Scientist: The target is the glycine cleavage system H protein from Methylophaga: MVDVNQRFFSSQHIWLTPLDGGNELRLGISEFLQDQLGDITHVHLPVIGQNYYIGDSLFVIESMKSATEFYSLLTGVVTAVNLPLTDTPQLINQDPFDTGWLCQMNVSDITHLPETLMSLAAYEAMLDG

The starting minibinder is: MTLRELERELKRRFPDASFKLKRISGNRWHLVARSKELLDFSGFPNARDLQIQRAEIGGEDYIYNLVRFDLEPD

The predicted pose of the binder on its target:
């Protein structure tokens, strides 16, 4: 059983949180990254029902400064996307960990998450260092 | 059904909702509809895979509907 309150972070500044009852993860971007990007103007969300493999383009975030492409760290199926982001992308700036979530994925084995994922403490140490 | 026919029918059936349509691949399209009331897609026989999310934005409650349509060329 995966702890649904445990949040993992990638070196690409993506957070992942296990969801209740299985092999489903919720994904978003960190507070640090939303601050670095500035005002977000558009999000290209993944396609619900589509399989994504490690290394596939998963979502794109456009800001006033740039467009940043994010690649999947996991193999699985996108089961949900945050539909409000289609017209209110600034939710990511306002609350990147809750109302600004991006997508959810069902993965075949949640116990084999990449070893490169960090705890919050490790992630914060990386940012400082 | 074509994209033009779908857009016309959406405006007729749901005049107070906003719509965004995006082609995903081939004839497969996704509709995102925002409304203040629940929308009834039962009158669209080619509608598939309805998902609903509720959100509060700016103090107002909204309903977001994601629906798949397979559409013919115009």
């Amino acid at each position: 059983m995966v702890d649904v309150n445990q949040r993992f972070f990638s070196s690409q500044h993506i957070w992942l949180t296990p969801l209740d009852g299985g092999n489903e993860l919720r994904l978003g971007i960190s507070e640090f990254l939303q601050d670095q990007l500035g005002d977000i103007t558009h999000v290209h969300l993944p396609v619900i029902g589509q399989n994504y493999y490690i290394g596939d383009s998963l979502f794109v975030i456009e800001s006033m400064k740039s467009a940043t492409e994010f690649y999947s760290l996991l193999t699985g199926v996108v089961t949900a996307v945050n539909l409000p982001l289609t017209d209110t992308p600034q939710l990511i700036n306002q609350d990147p960990f809750d109302t600004g979530w991006l997508c959810q994925m069902n993965v075949s084995d949640i116990t084999h998450l990449p070893e490169t994922l960090m705890s919050l403490a490790a992630y914060e140490a990386m940012l400082d260092g | 059904m074509t994209l033009r026919e779908l857009e016309r029918e959406l405006k007729r059936r749901f005049p107070d909702a906003s719509f965004k349509l995006k082609r995903i691949s081939g004839n497969r399209w996704h509709l995102v509809a925002r409304s203040k009331e629940l929308l009834d897609f039962s009158g669209f026989p080619n509608a598939r895979d309805l998902q609903i999310q509720r959100a509060e934005i700016g103090g107002e409650d909204y309903i977001y509907n994601l629906v798949r349509f397979d559409l013919e060329p115009d």

Colleague: All structures and binding effects discussed here are computed predictions, not measurements.

Scientist: What does H30W do? On the binder's second strand, H30 only grazes target V47 and I48.

Colleague: Predicted binding is about the same, so the starting design remains the template, the best design so far. W30 rests against I48, but that contact apparently adds little.

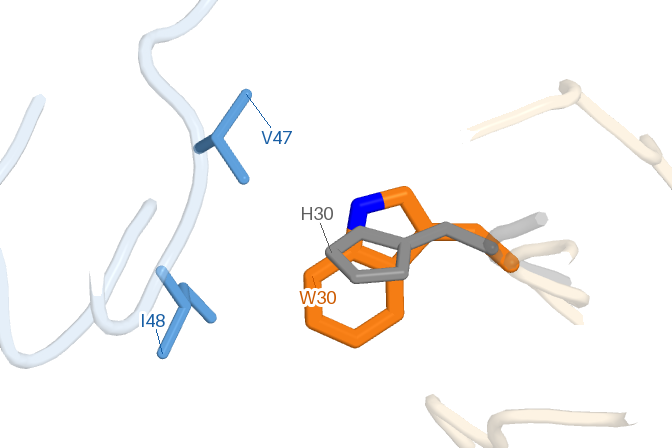
H30W beside target V47 and I48, with the old side chain gray, the new one orange and target residues blue. These views use one predicted model apiece and draw its polar contacts as dashes; the text counts only contacts that most of the models share.

Scientist: What about Q51I, Q53W, I57Q and Y64N? Binder Q51 touches target I48, Q53 hydrogen-bonds to the V81 and L83 backbone, I57 meets T88, and Y64 covers L83, P84 and D87.

Colleague: This variant is expected to be a far weaker binder. It has no reliable placement on the target, perhaps because several contacts are disturbed at once.

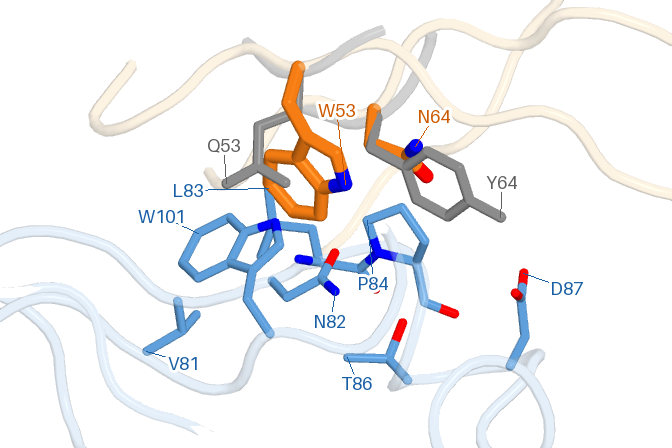
Q53W and Y64N, overlaid on the template's pose, near target V81, L83, P84 and D87.

Scientist: And I24R, R34M, A55V and Y64V? Binder I24 touches target V47 and A55 touches P84, while R34 forms a salt bridge and Y64 a hydrogen bond with target D87.

Colleague: A much weaker binder is expected, with uncertain contacts. Methionine and valine cannot supply those polar bonds to D87, which may contribute.

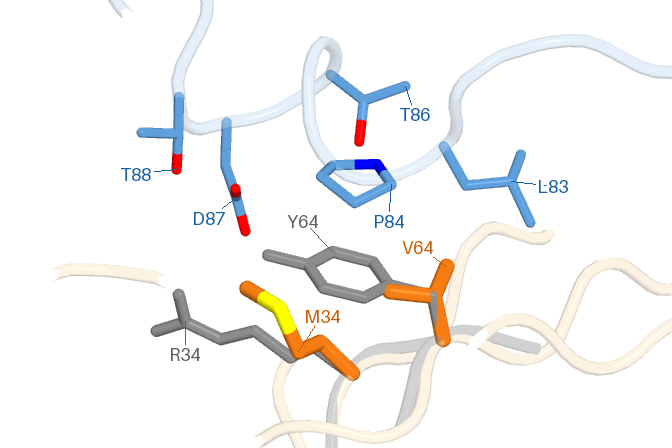
Y64V and R34M, overlaid on the template's pose, near target L83, P84 and D87.

Scientist: How do K22Y and A47S fare? Neither binder residue, on the first and third strands respectively, steadily touches the target.

Colleague: The variant is expected to be a stronger binder and becomes the template. Y22 brushes target T86 and S47 makes no steady contact, so the contacts hardly explain the gain.

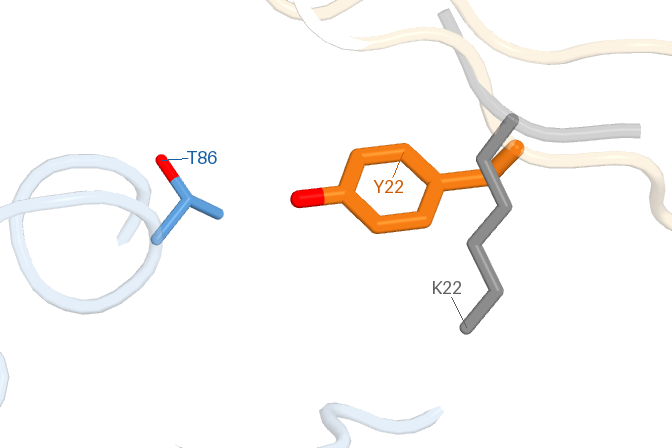
K22Y beside target T86.

Scientist: Take I24V, R28I, G58D and D61E. Binder I24 lies against target V47, R28 grazes V47 and I48, and neither loop residue G58 nor fourth-strand D61 has a steady partner.

Colleague: Together they are expected to make a stronger binder, and all four enter the template. V24 still meets V47, and the others make no lasting contact. No new interaction accounts for the improvement.

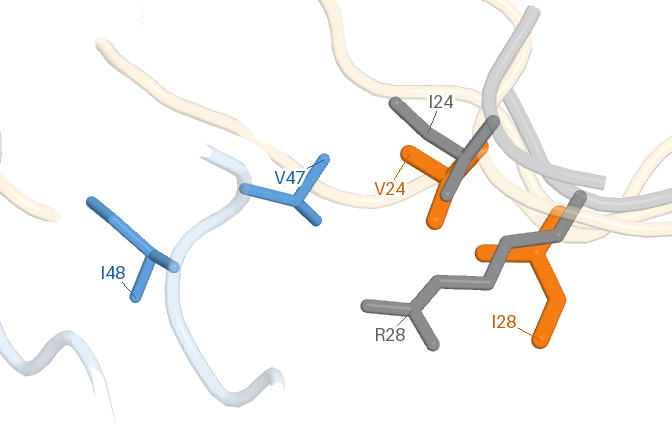
I24V and R28I beside target V47 and I48.

Scientist: What follows from R34M, Q51L, A55I and N65E? Binder R34 pairs with target D87 and A55 touches P84; Q51 skims I48 and T79, and N65 skims L83.

Colleague: The expectation is a far weaker binder. Its position is unresolved, but removing a positive charge and adding a negative one could be unfavorable opposite the acidic D87.

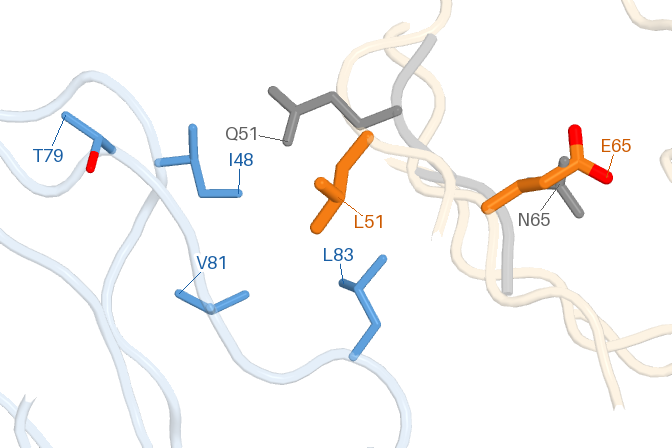
Q51L and N65E, overlaid on the template's pose, near target I48, T79 and L83.

Scientist: Consider V24I, R34K, A55Y and N65S. The old residues meet target V47, D87, P84 and, faintly, L83, respectively.

Colleague: This one is expected to be a weaker binder. I24 and K34 keep their partners, while S65 has none. Y55 reaches target P84 and L91, but binder I57 loses target T88. The bulky ring may displace that neighboring contact.

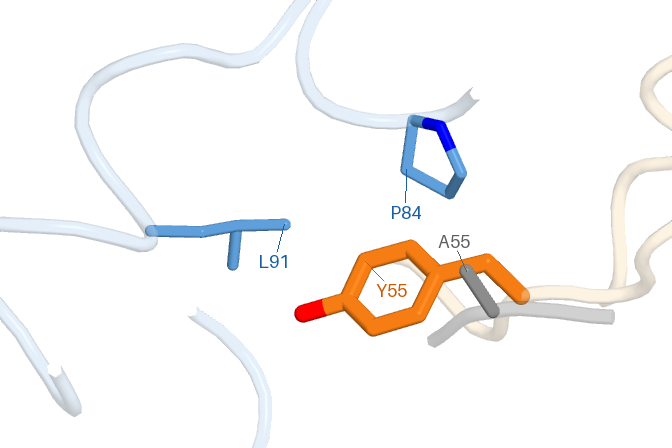
A55Y beside target P84 and L91.

Scientist: What of V24Q with Q53I? Binder V24 touches target V47, and third-strand Q53 bonds to the backbone of V81 and L83.

Colleague: That pair is expected to give a much weaker binder, with no dependable pose. Isoleucine's side chain cannot hydrogen-bond, and glutamine may suit the nonpolar V47 poorly; either could matter.

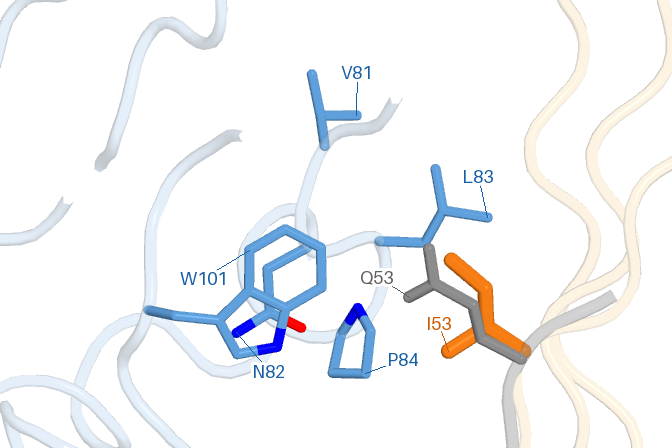
Q53I, overlaid on the template's pose, near target V81, N82 and L83.

Scientist: Suppose the substitutions are H30E, Q51L, Q53A and L66K. Binder H30 and Q51 graze the target around I48, Q53 holds its backbone, and fourth-strand L66 nestles against I48 and L83.

Colleague: A far weaker binder is predicted, and its contacts cannot be assigned. Plausibly, alanine forfeits the backbone bonds while lysine puts charge on a hydrophobic patch.

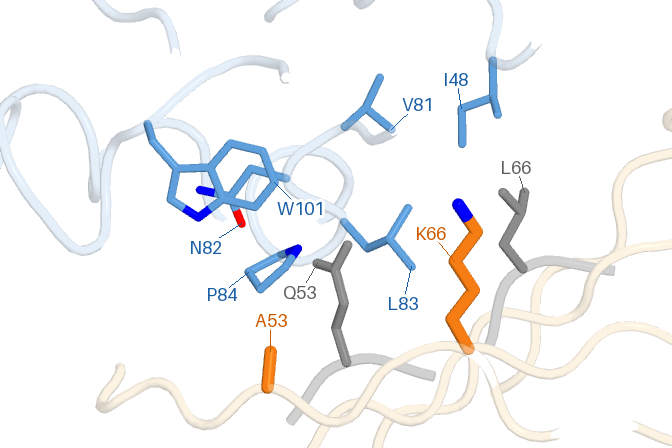
Q53A and L66K near target I48, V81 and L83.

Scientist: And K20N with L66K? On the binder's first strand, K20 hydrogen-bonds to the target's T86 backbone, while L66 covers I48 and L83.

Colleague: This variant is expected to be a far weaker binder too, without a trustworthy pose. Charge at position 66 is again a suspect, though the shorter asparagine might also fail to reach T86.

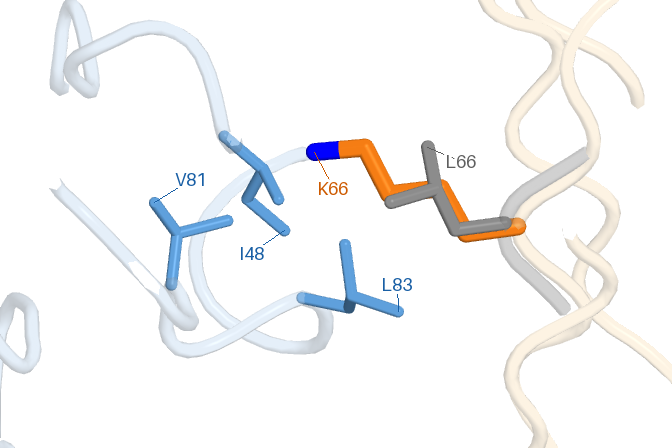
L66K, overlaid on the template's pose, near target I48, V81 and L83.

Scientist: How about V32L and Q53I? Binder V32, on the second strand, sits against target T86, and Q53 makes its two backbone bonds.

Colleague: The prediction is a much weaker binder. No clear arrangement emerges. Losing the glutamine's amide is a likely cause, but the larger leucine's effect cannot be separated.

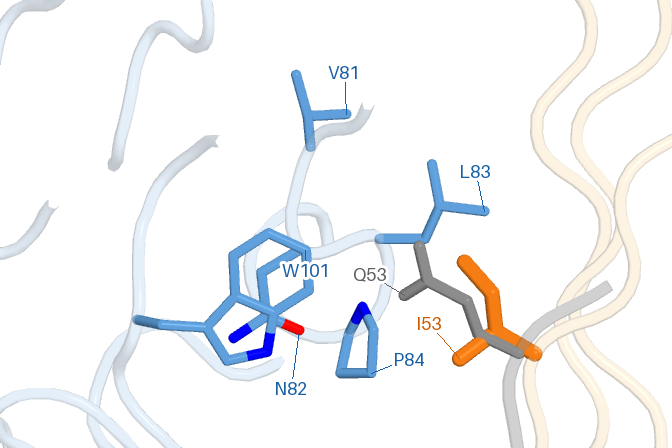
Q53I, overlaid on the template's pose, near target V81, L83 and P84.

Scientist: What does R34K do alone, at the salt bridge to target D87?

Colleague: It is expected to be an equally good binder, roughly, and the template keeps arginine. K34 preserves both the packing and the salt bridge, suggesting that either positive side chain serves. The earlier decline with V24I, R34K, A55Y and N65S therefore probably involves the other substitutions.

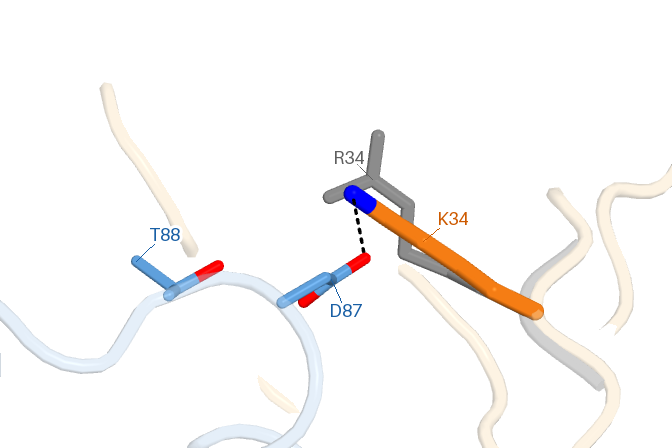
R34K beside target D87 and T88.

Scientist: What happens with Y22R, V32F, I57H and L66V? Binder Y22 brushes target T86, V32 presses on it, I57 meets T88, and L66 meets I48 and L83.

Colleague: They are expected to yield a far weaker binder, whose placement is uncertain. Phenylalanine may crowd T86 and valine may leave a gap, but no single cause is established.

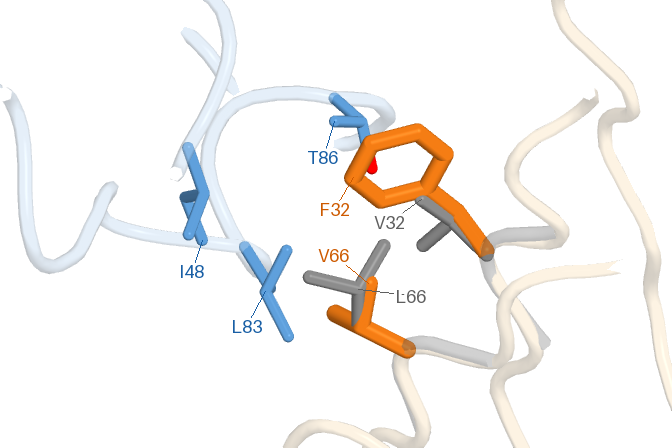
V32F and L66V, overlaid on the template's pose, near target I48, L83 and T86.

Scientist: And Q53E by itself, replacing the glutamine that bonds to target V81 and L83?

Colleague: That alone is expected to make a much weaker binder. There is no reliable pose, but chemistry suggests why: glutamine's amide can donate hydrogen bonds to backbone carbonyls, whereas charged glutamate, despite its similar shape, cannot.

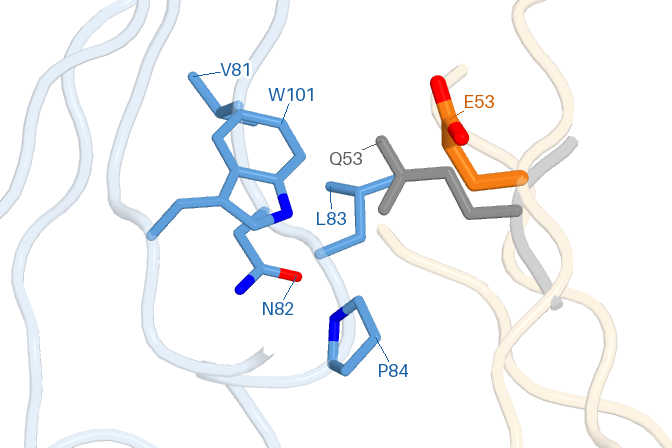
Q53E near target V81, N82 and L83.

Scientist: What about I57H alone, where the binder's third strand rests on target T88?

Colleague: A far weaker binder is expected, with no settled contacts. The branched, nonpolar isoleucine probably fits against threonine's methyl group in a way that a flat, polar ring does not.

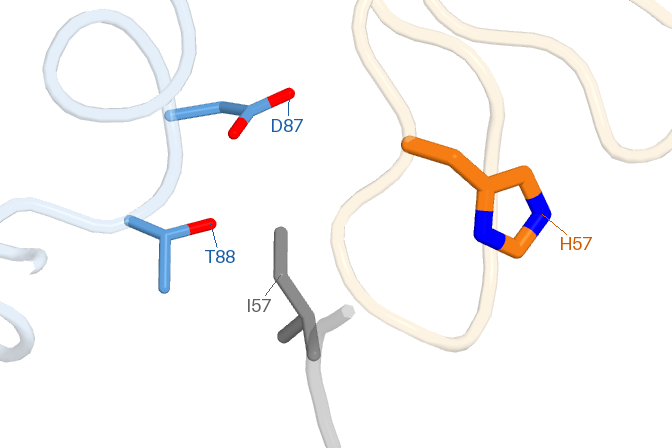
I57H, overlaid on the template's pose, near target D87 and T88.

Scientist: How does Q53H fare at the backbone contact with target V81 and L83?

Colleague: It is expected to be a much weaker binder and cannot be placed with confidence. Histidine can donate a hydrogen bond, so glutamine's reach and geometry seem to matter as well.

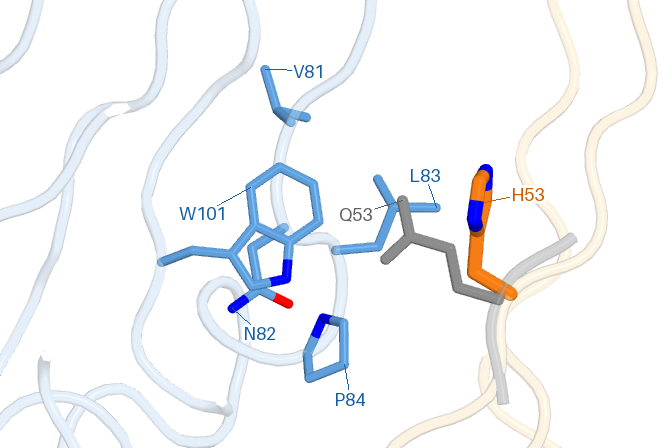
Q53H, overlaid on the template's pose, near target V81, N82 and L83.

Scientist: Take Q51R, Q53L, I57N and Y64W. Binder Q51 skims target I48 and T79, Q53 holds the backbone, I57 touches T88, and Y64 spans L83, P84 and D87.

Colleague: Here the expectation is a far weaker binder with an undetermined pose. That fits the sensitivity of positions 53 and 57, and says little about R51 or W64 individually.

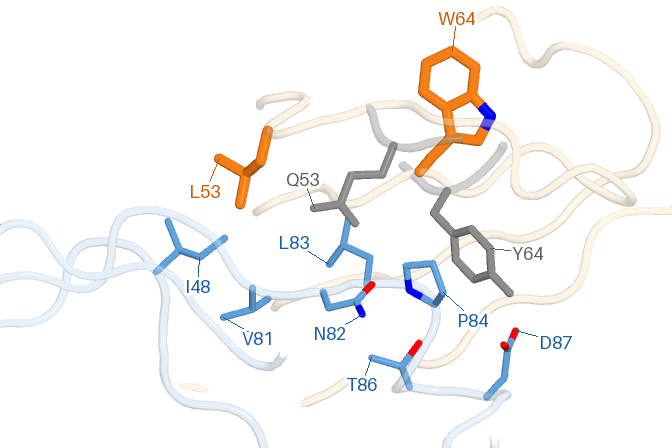
Q53L and Y64W, overlaid on the template's pose, near target V81, L83, P84 and D87.

Scientist: What does H30Y do, where histidine lightly touches target V47 and I48?

Colleague: This variant is expected to be a stronger binder and becomes the template. Y30 lies against V47 and hydrogen-bonds to the I48 backbone. Binder Q51 now touches target L83 and takes over the V81 backbone bond from Q53, which gains a bond to target N82. Since tryptophan made little difference in the starting design, tyrosine's hydroxyl may matter more than aromatic bulk.

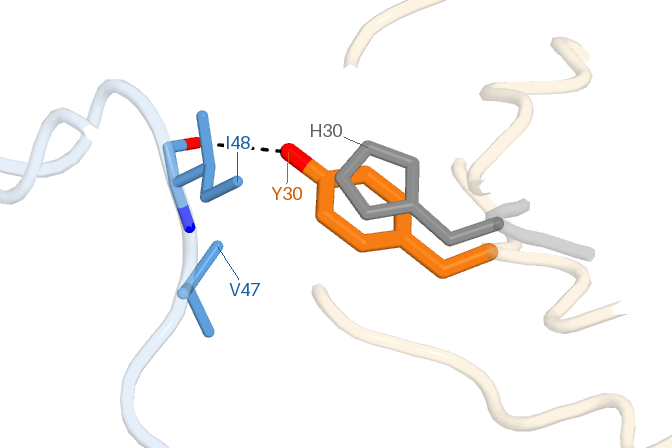
H30Y beside target V47 and I48.

Scientist: And A55I with Y64F? Binder A55 touches target P84, while fourth-strand Y64 covers L83, P84 and D87 and hydrogen-bonds to D87.

Colleague: A much weaker binder is expected. I55 keeps P84, and F64 keeps L83 and P84 but loses D87. Binder K20 gains a salt bridge to D87, while I57 loses target T88. The missing hydroxyl, extra bulk at 55, or both could be responsible.

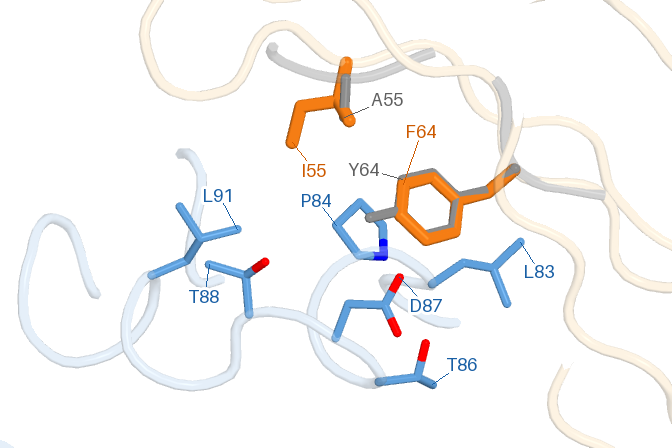
Y64F and A55I near target L83, P84, D87 and T88.

Scientist: Which design is best overall?

Colleague: The one carrying K22Y, I24V, R28I, H30Y, A47S, G58D and D61E. It is expected to be a far stronger binder than the start, with a confidently modelled interface: MTLRELERELKRRFPDASFKLYRVSGNIWYLVARSKELLDFSGFPNSRDLQIQRAEIDGEEYIYNLVRFDLEPD

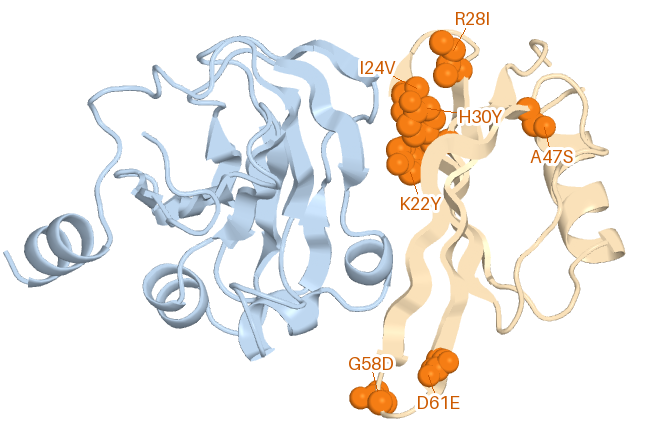
The final complex, with the target pale blue, the binder pale orange and side chains that differ from the start as orange spheres.

Scientist: So what does this target want from a binder?

Colleague: The predictions favor a sheet that covers target V47, I48, L83 and P84 while hydrogen-bonding to the nearby backbone. Single substitutions give the clearest preferences on the binder: glutamine at 53 and tyrosine at 30 for backbone bonds, isoleucine at 57 against target T88, and either arginine or lysine at 34 opposite target D87.

With less certainty, because they change only in combination, the predictions favor keeping binder Y64 for its ring and hydroxyl, nonpolar L66, V24 and V32 for packing, K20 and Q51 for backbone bonds, and a small A55. They argue against replacing Q53 or I57 and, more tentatively, against charge at 66, bulk at 55 or removing the hydroxyl at 64.